Mutating an antibody against a DUF2750 domain-containing protein

Target, a DUF2750 domain-containing protein from Alteromonadaceae: MTNKNDVIAQSDPQSRYLFFMQSAVDHQEIWILNDSDGCVMFNTDDEDCVPVWPSQEHAQAWAVDEWQDCEAKSIELKVWLERWTRGLEGDELAVVVFPNIEQEGYVMDPEELDAALRKKMNKQQSR

Starting antibody Fv, with heavy and light chains each numbered sequentially: VH: EVQLQQSGPELVKPGASVKVSCKASGYDFDLGAMYWVKQNHGESLEWIAYIFLLLDRAFYNQKFQGKATVTLDKSSSTAFMHLNSLTSEDSAVYYCARKERPEIFWGQGTLVTVSA VL: QAVVTQESALTTSPGETVTLTCRSSTGAVTEDDEANWVQEKPDHLFSGLIGVTSYRVPGVPARFSGSLTGDKAVLTITGAQTEDEAIYFCALSHKYRSVFGGGTKLTVL

Predicted complex (target, then binder):
């Protein structure tokens, strides 16, 4: 339903970040986009970033115009924490969380995102 | 110890294609990046491509756009570079080099000779 | 676009300190250029020496060091040895592109 995606996707970066964090922990997955050359990346705020989305639908809805041939791919949260965090850190790549169509979003170092995800998971488990 | 083992020399005709392999051992293949480098007859070095291993994401020197394609087989820890539509100007030694920042390791090179 | 410039040749003697330089046509070399140094010995034997500006690759002798000095990257060999006779390339990297210098042939007499 486009209205629900439009509401959160059009919200400010902080709101999109919080939605992403909850969704990633609830569903135990993180979504990226792939094109024919692999994982989509772009530069924002002079940082090379990997964009991530809370769901297939949000990732695919972002993939318009020049990105229309991209396909959403899920990464298990466990795999993200075990391999992607250190891989992105080693490549000096940042993460942009739930970017809007102008490629703007909450930009984080992979280690910061990792720590935030683990903290969110721990709070949810203790409930 | 990180080791990069490249495939052997190739002798091919103009217009053909070649695929050079670079098998990595002694490290986690998902970490770091890989360069592909051409060493011309005059000993000059040219960067061909850079690939983030985790992302399977490649970037190409504009000079080699459409000429070179880099792919990965993570199950065998092997990278491949495909060169198409070969001409005598493509005769060179080709290297893979692994960057696991801040370290760089080089393969032994693959001689490609394009002979009419 | 960018041209990376190195001395074409240098001569030193065993035990002496020699410096090799690496300049960019586009301006001063900074940490963002991720300068790295590679040694080529006969039969195309390439070995990484310095990975990012000053990081000595494990197994590389301590006599090799890298730094930024003024507007250039520098490779210093403190107490050169006869086996250091080789060609030394620097490379500057920016946004996944690398540009190699022409190499410095070091002779150790």
């Amino acid at each position: 339903m486009t209205n629900k995606n439009d509401v959160i996707a059009q919200s400010d970066p902080q709101s999109r970040y919080l939605f992403f964090m909850q969704s990633a922990v609830d569903h135990q997955e993180i979504w990226i986009l792939n094109d024919s050359d692999g994982c989509v990346m772009f530069n924002t705020d002079d940082e090379d970033c990997v964009p991530v989305w809370p769901s297939q639908e949000h990732a695919q809805a972002w993939a318009v115009d020049e990105w229309q041939d991209c396909e959403a791919k899920s990464i298990e949260l466990k795999v993200w924490l075990e391999r992607w965090t250190r891989g992105l850190e080693g490549d000096e790549l940042a993460v942009v969380v739930f970017p809007n169509i102008e490629q703007e979003g909450y930009v984080m170092d992979p280690e910061e995102l990792d720590a935030a995800l683990r903290k969110k998971m721990n709070k949810q488990q203790s409930r | 110890e990180v080791q990069l083992q490249q495939s052997g020399p190739e002798l091919v005709k103009p217009g053909a294609s070649v695929k050079v392999s670079c098998k990595a051992s002694g490290y986690d293949f998902d970490l770091g990046a890989m360069y592909w480098v051409k060493q011309n007859h005059g000993e000059s070095l040219e960067w061909i491509a850079y690939i983030f291993l985790l992302l399977d994401r490649a970037f190409y020197n504009q000079k080699f756009q459409g000429k070179a394609t880099v792919t990965l087989d993570k199950s065998s820890s092997t990278a491949f570079m495909h060169l198409n539509s070969l001409t005598s100007e493509d005769s060179a030694v080709y290297y893979c080099a692994r960057k696991e920042r801040p370290e760089i390791f080089w393969g032994q090179g693959t001689l490609v000779t394009v002979s009419a | 676009q960018a041209v990376v410039t190195q001395e074409s040749a240098l001569t030193t003697s065993p035990g002496e300190t020699v410096t090799l330089t690496c300049r960019s046509s586009t301006g001063a070399v900074t940490e963002d250029d991720e300068a790295n140094w590679v040694q080529e010995k006969p039969d195309h034997l390439f070995s990484g020496l310095i990975g990012v500006t000053s990081y000595r690759v494990p197994g590389v002798p301590a006599r090799f060091s890298g730094s930024l000095t003024g507007d250039k990257a520098v490779l210093t060999i403190t107490g050169a040895q006869t086996e250091d006779e080789a060609i030394y390339f620097c490379a500057l990297s920016h946004k996944y592109r690398s540009v190699f210098g022409g190499g410095t042939k070091l002779t150790v007499l």

All structures and binding effects described here were predicted by computation, not measured in a laboratory.

Round 1. Heavy glycine 32, which grazed target Asp91, was mutated to threonine. Predicted binding was essentially unchanged, so the starting design remained the reference, the best design so far. Threonine made only the same marginal contact.

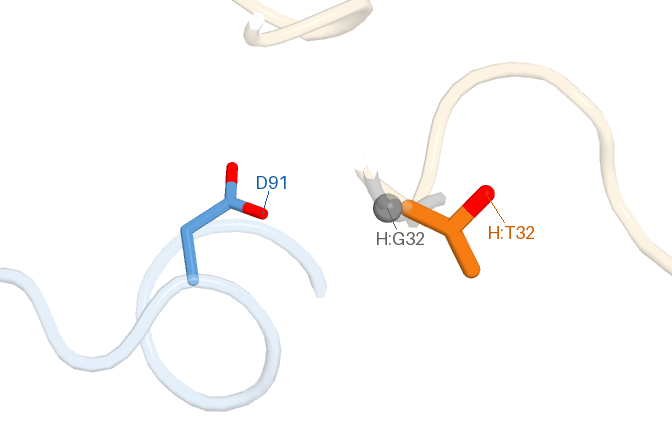
Heavy glycine 32 to threonine near target Asp91, with the old residue gray, the new one orange and the target blue. These views use one predicted model apiece and draw its polar contacts as dashes; only those that persist from model to model count as bonds in the text.

Round 2. Heavy arginine 101, which lay against target Glu92 in a salt bridge, was changed to glutamate. The predicted effect was neutral, and arginine stayed. The bridge gave way to two neighboring negative charges, suggesting that this pairing contributed little.

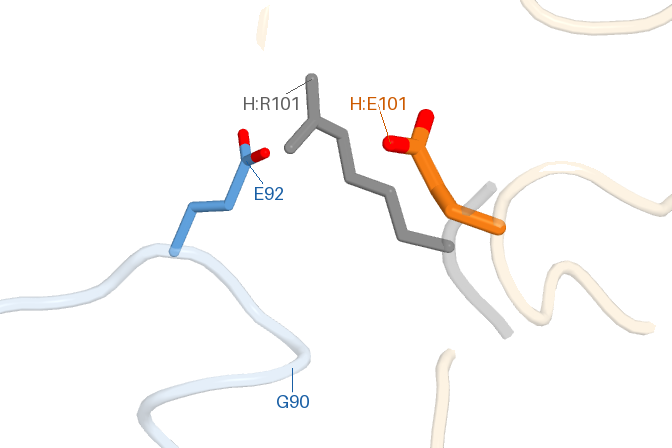
Heavy arginine 101 to glutamate, with target Gly90 and Glu92.

Round 3. Heavy leucine 54, nestled against target Trp84, Gly87 and Leu88, was mutated to phenylalanine. The modelled interaction got much weaker. The ring touched target Arg83, Trp84 and Gly87, while heavy Asp28 and Asp30 lost their salt bridges to that arginine. The extra bulk probably disturbed these charge pairs.

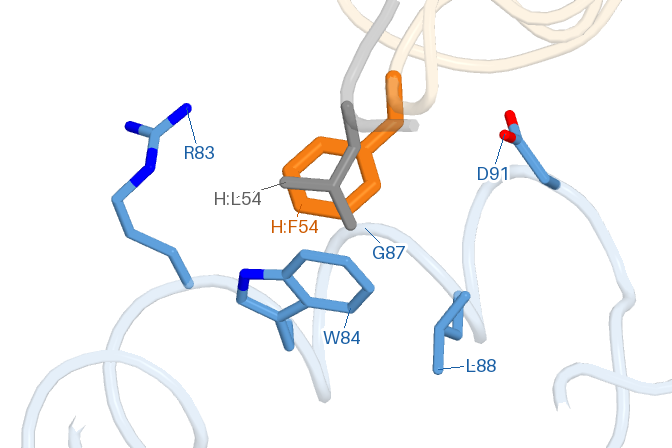
Heavy leucine 54 to phenylalanine, with target Arg83, Trp84, Gly87 and Leu88.

Round 4. Light tyrosine 96, which rested on target Asp48 and hydrogen-bonded to it, was changed to histidine. Predicted binding stayed about the same, and the reference stood. Histidine only brushed the target, but light Lys95 gained hydrogen bonds to the backbone of target Asp45 and Asp46, perhaps compensating.

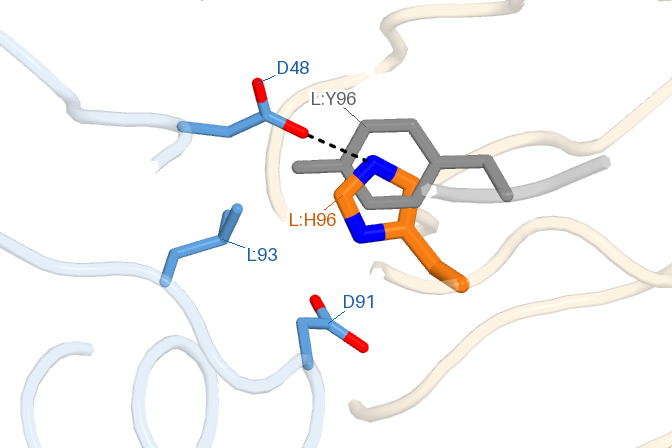
Light tyrosine 96 to histidine near target Asp48, Asp91 and Leu93, with the old binder overlaid on the new pose.

Round 5. Heavy phenylalanine 52, in contact with target Met41, Asp91 and Leu93, was mutated to tyrosine. Predicted binding improved, and this design became the reference. The ring kept the same partners and light Tyr96 lost its hydrogen bond to target Asp48, so the contacts did not explain the gain. A hydroxyl may suit this partly polar patch.

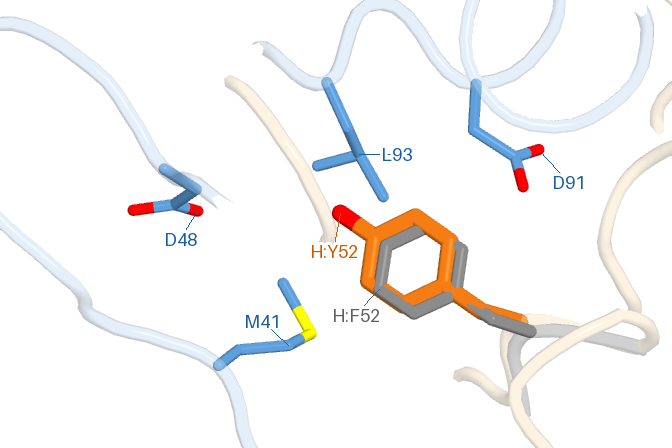
Heavy phenylalanine 52 to tyrosine, with target Met41, Asp48, Asp91 and Leu93.

Round 6. Heavy glycine 32 to asparagine was paired with heavy tyrosine 52 to valine. The glycine had skimmed target Asp91, while the tyrosine covered target Met41, Asp91 and Leu93. The predicted effect was strongly negative. Valine reached only target Asp91, and asparagine found no stable partner. Losing the ring's hydrophobic contacts was a plausible cause, though neither mutation was tested alone.

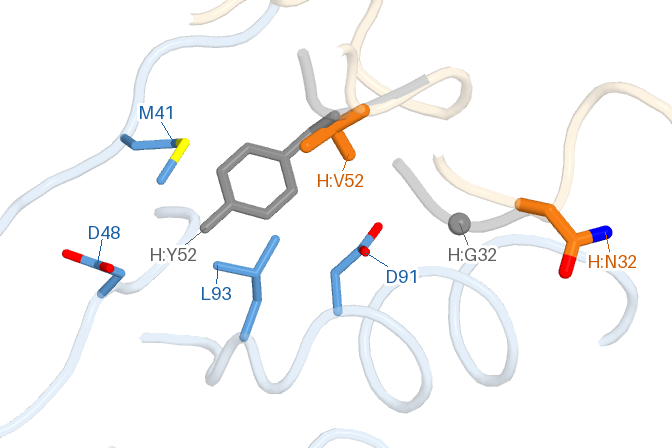
Heavy tyrosine 52 to valine and glycine 32 to asparagine, with target Met41, Asp48, Asp91 and Leu93.

Round 7. Heavy leucine 31 to methionine came with heavy aspartate 56 to serine. The leucine had leaned on target Arg86, and the aspartate had grazed target Asp37 and Gly38. The pair was expected to enhance affinity, and both entered the reference. Methionine spread across target Arg83, Arg86 and Gly87, while serine remained peripheral. Broader packing on the helix or less repulsion near target Asp37 could have been responsible.

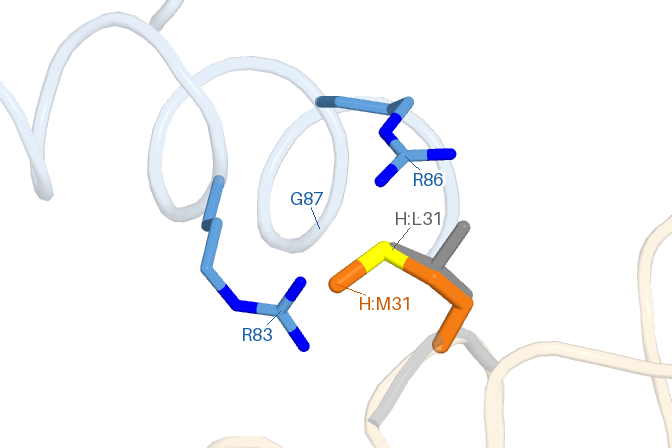
Heavy leucine 31 to methionine, with target Arg83, Arg86 and Gly87.

Round 8. Heavy leucine 54, now resting on target Trp84 and Gly87, was mutated to isoleucine. Predicted binding was reduced. Isoleucine kept those contacts and added target Arg83, which lost its salt bridge to heavy Asp28. As with phenylalanine, a different hydrophobic shape may have unsettled that arginine.

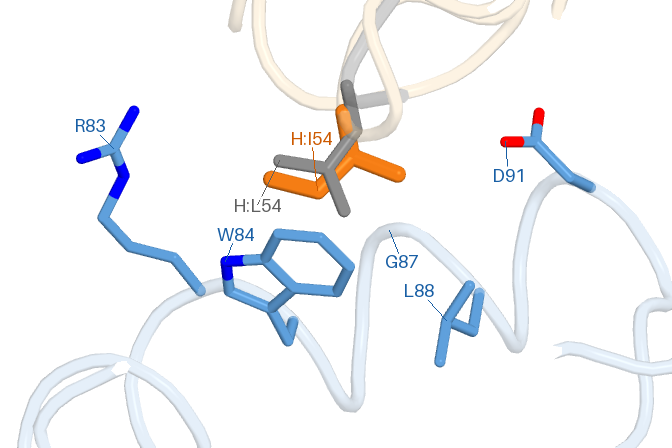
Heavy leucine 54 to isoleucine, with target Arg83, Trp84, Gly87 and Leu88.

Round 9. Heavy aspartate 28 to proline was combined with light glutamate 34 to tryptophan. The aspartate had formed salt bridges with target Arg83 and Arg86, and the glutamate had sat near the like-charged target Glu92. The modelled interaction became far weaker. Proline made no lasting contact, tryptophan scarcely reached target Glu92, and light Lys95 lost its bonds to target Thr44 and Asp48. The missing arginine bridges probably mattered, although the two mutations' effects could not be separated.

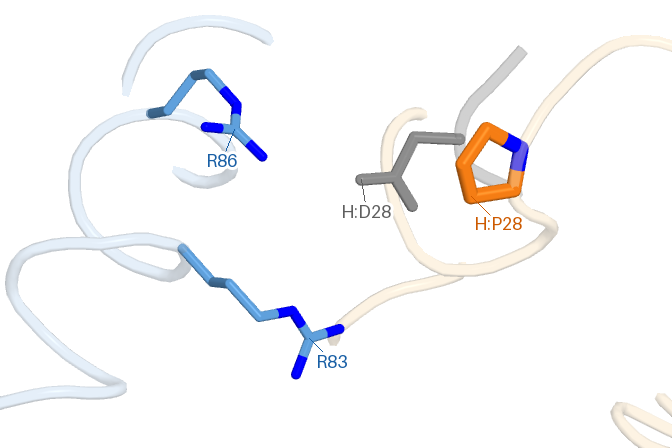
Heavy aspartate 28 to proline, with target Arg83 and Arg86.

Round 10. Heavy aspartate 30, which lay along target Arg83 and formed a salt bridge with it, was changed to tryptophan. The predicted effect was negative. Tryptophan still touched the arginine, but that bridge was gone, as was the one from heavy Asp28 to the same residue. Packing apparently could not replace charge pairing.

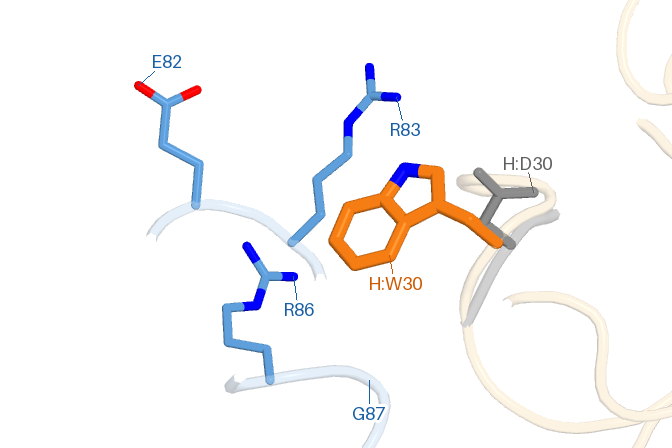
Heavy aspartate 30 to tryptophan, with target Glu82, Arg83, Arg86 and Gly87.

Round 11. Heavy aspartate 28 to threonine accompanied heavy arginine 57 to glutamine. The aspartate had paired with target Arg83 and Arg86. The arginine had bridged to target Asp35, touched target Asp37 and Met41, and hydrogen-bonded to the target backbone at Gly38 and Cys39. Together the mutations were expected to reduce affinity sharply. Threonine had no consistent contact, while glutamine retained target Cys39 and Met41 but offered target Asp35 only a hydrogen bond. Losing salt bridges on both patches likely contributed, in unknown shares.

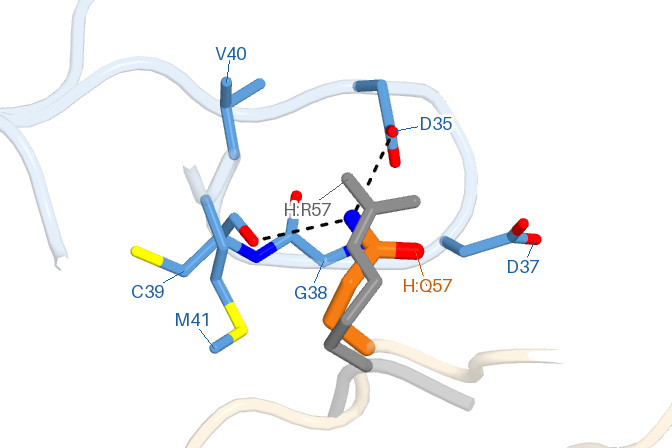
Heavy arginine 57 to glutamine, with target Asp35, Asp37, Gly38, Cys39 and Met41.

Round 12. Heavy aspartate 28, the partner of target Arg83 and Arg86, was mutated to tyrosine. The modelled interaction got weaker. Tyrosine only brushed target Arg83, and new hydrogen bonds from heavy Gly32 and light Tyr96 to target Asp91 seemingly could not make up for the lost charge.

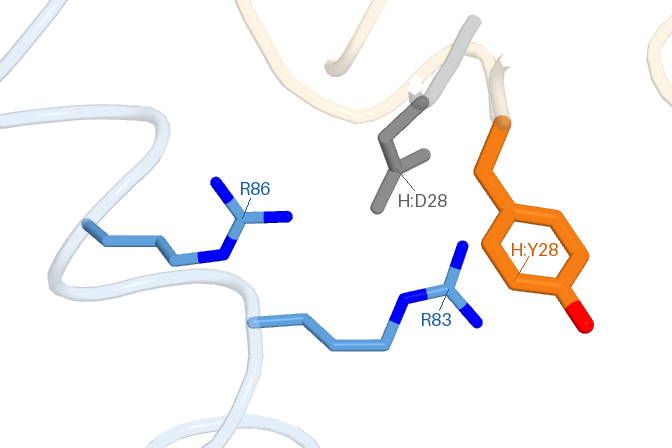
Heavy aspartate 28 to tyrosine, with target Arg83 and Arg86.

Round 13. Heavy aspartate 28, bridging the same two target arginines, was changed to valine. Predicted binding was reduced. Valine made only glancing contact with target Arg83. Since small and large neutral replacements both fell short, the negative charge was probably what counted here.

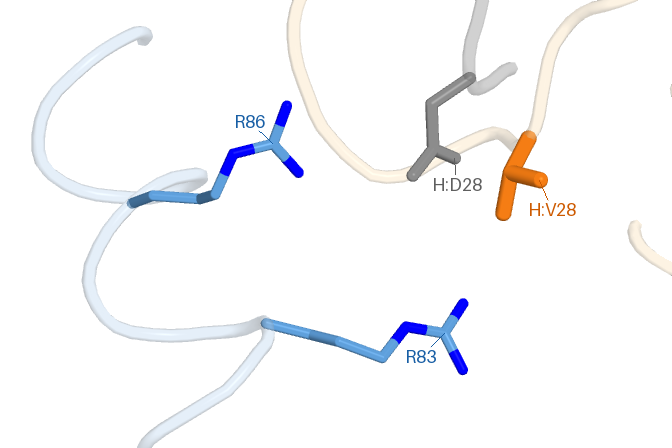
Heavy aspartate 28 to valine, with target Arg83 and Arg86.

Round 14. Heavy leucine 54, set against target Trp84 and Gly87, was mutated to serine. The predicted effect was strongly negative. The antibody could not be placed reliably on the target, so no new contacts could be read. A small polar side chain may have removed a hydrophobic anchor.

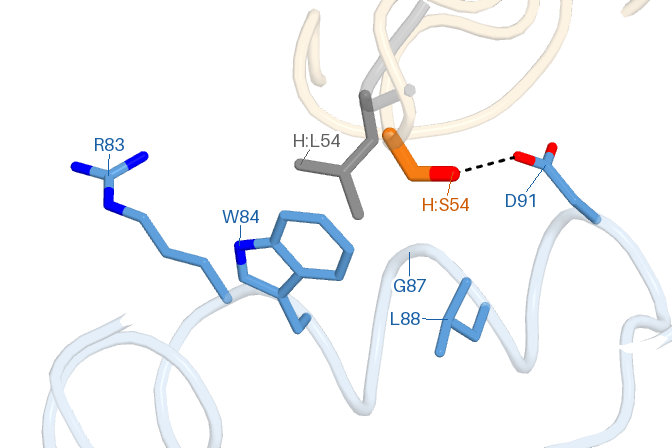
Heavy leucine 54 to serine, with target Arg83, Trp84, Gly87 and Leu88.

Round 15. Heavy methionine 31 to phenylalanine was joined by light lysine 95 to arginine. The methionine had covered target Arg83, Arg86 and Gly87, while the lysine had bridged to target Asp48 and hydrogen-bonded to the backbone of target Thr44. Predicted binding was about unchanged, and neither mutation was kept. Both new residues preserved those contacts, and arginine also reached target Asp45, Asp46 and Glu47. Target Arg86 switched its salt bridge from heavy Asp28 to heavy Glu100. The contacts did not reveal why the wider footprint brought no gain.

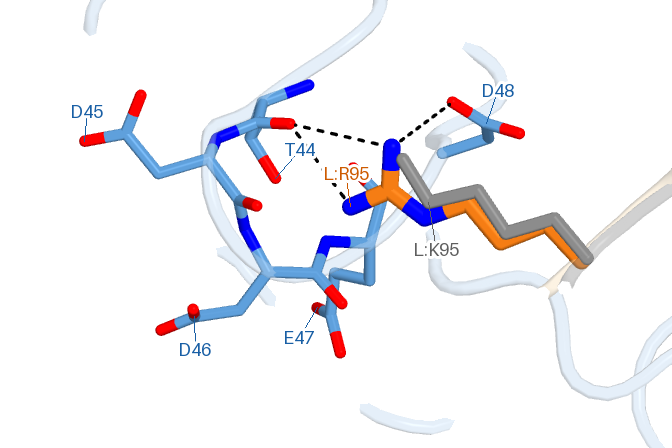
Light lysine 95 to arginine, with target Thr44, Asp45, Asp46, Glu47 and Asp48.

The best design overall was the reference from round 7, carrying three heavy-chain mutations: leucine 31 to methionine, phenylalanine 52 to tyrosine and aspartate 56 to serine. Its predicted binding was greatly improved over the start, and its interface was modelled with confidence.

Final sequence: VH: EVQLQQSGPELVKPGASVKVSCKASGYDFDMGAMYWVKQNHGESLEWIAYIYLLLSRAFYNQKFQGKATVTLDKSSSTAFMHLNSLTSEDSAVYYCARKERPEIFWGQGTLVTVSA VL: QAVVTQESALTTSPGETVTLTCRSSTGAVTEDDEANWVQEKPDHLFSGLIGVTSYRVPGVPARFSGSLTGDKAVLTITGAQTEDEAIYFCALSHKYRSVFGGGTKLTVL

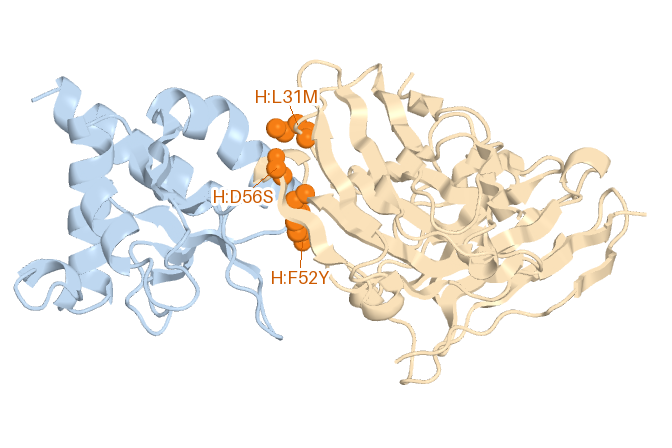
The final complex, with the target pale blue, the binder pale orange and the side chains that differ from the start as orange spheres.

The predictions favored a binder that met the target helix with both charge and fitted packing: aspartates at heavy 28 and 30 for target Arg83 and Arg86, and leucine at heavy 54 against target Trp84 and Gly87. They preferred an aromatic ring at heavy 52, tyrosine over phenylalanine, to cover target Met41, Asp91 and Leu93. Heavy Met31 and Ser56 were favored as a pair. Heavy Leu55, Arg57 and Phe59 held the target loop around Met41, though none was tested alone.

Heavy 101 and light 96 tolerated the replacements tried, and added contacts did not by themselves improve predicted binding. The predictions argued against neutral residues at heavy 28 or 30, against bulkier, beta-branched or small polar residues at heavy 54 and, less certainly, against removing the ring at heavy 52 or the positive charge at heavy 57.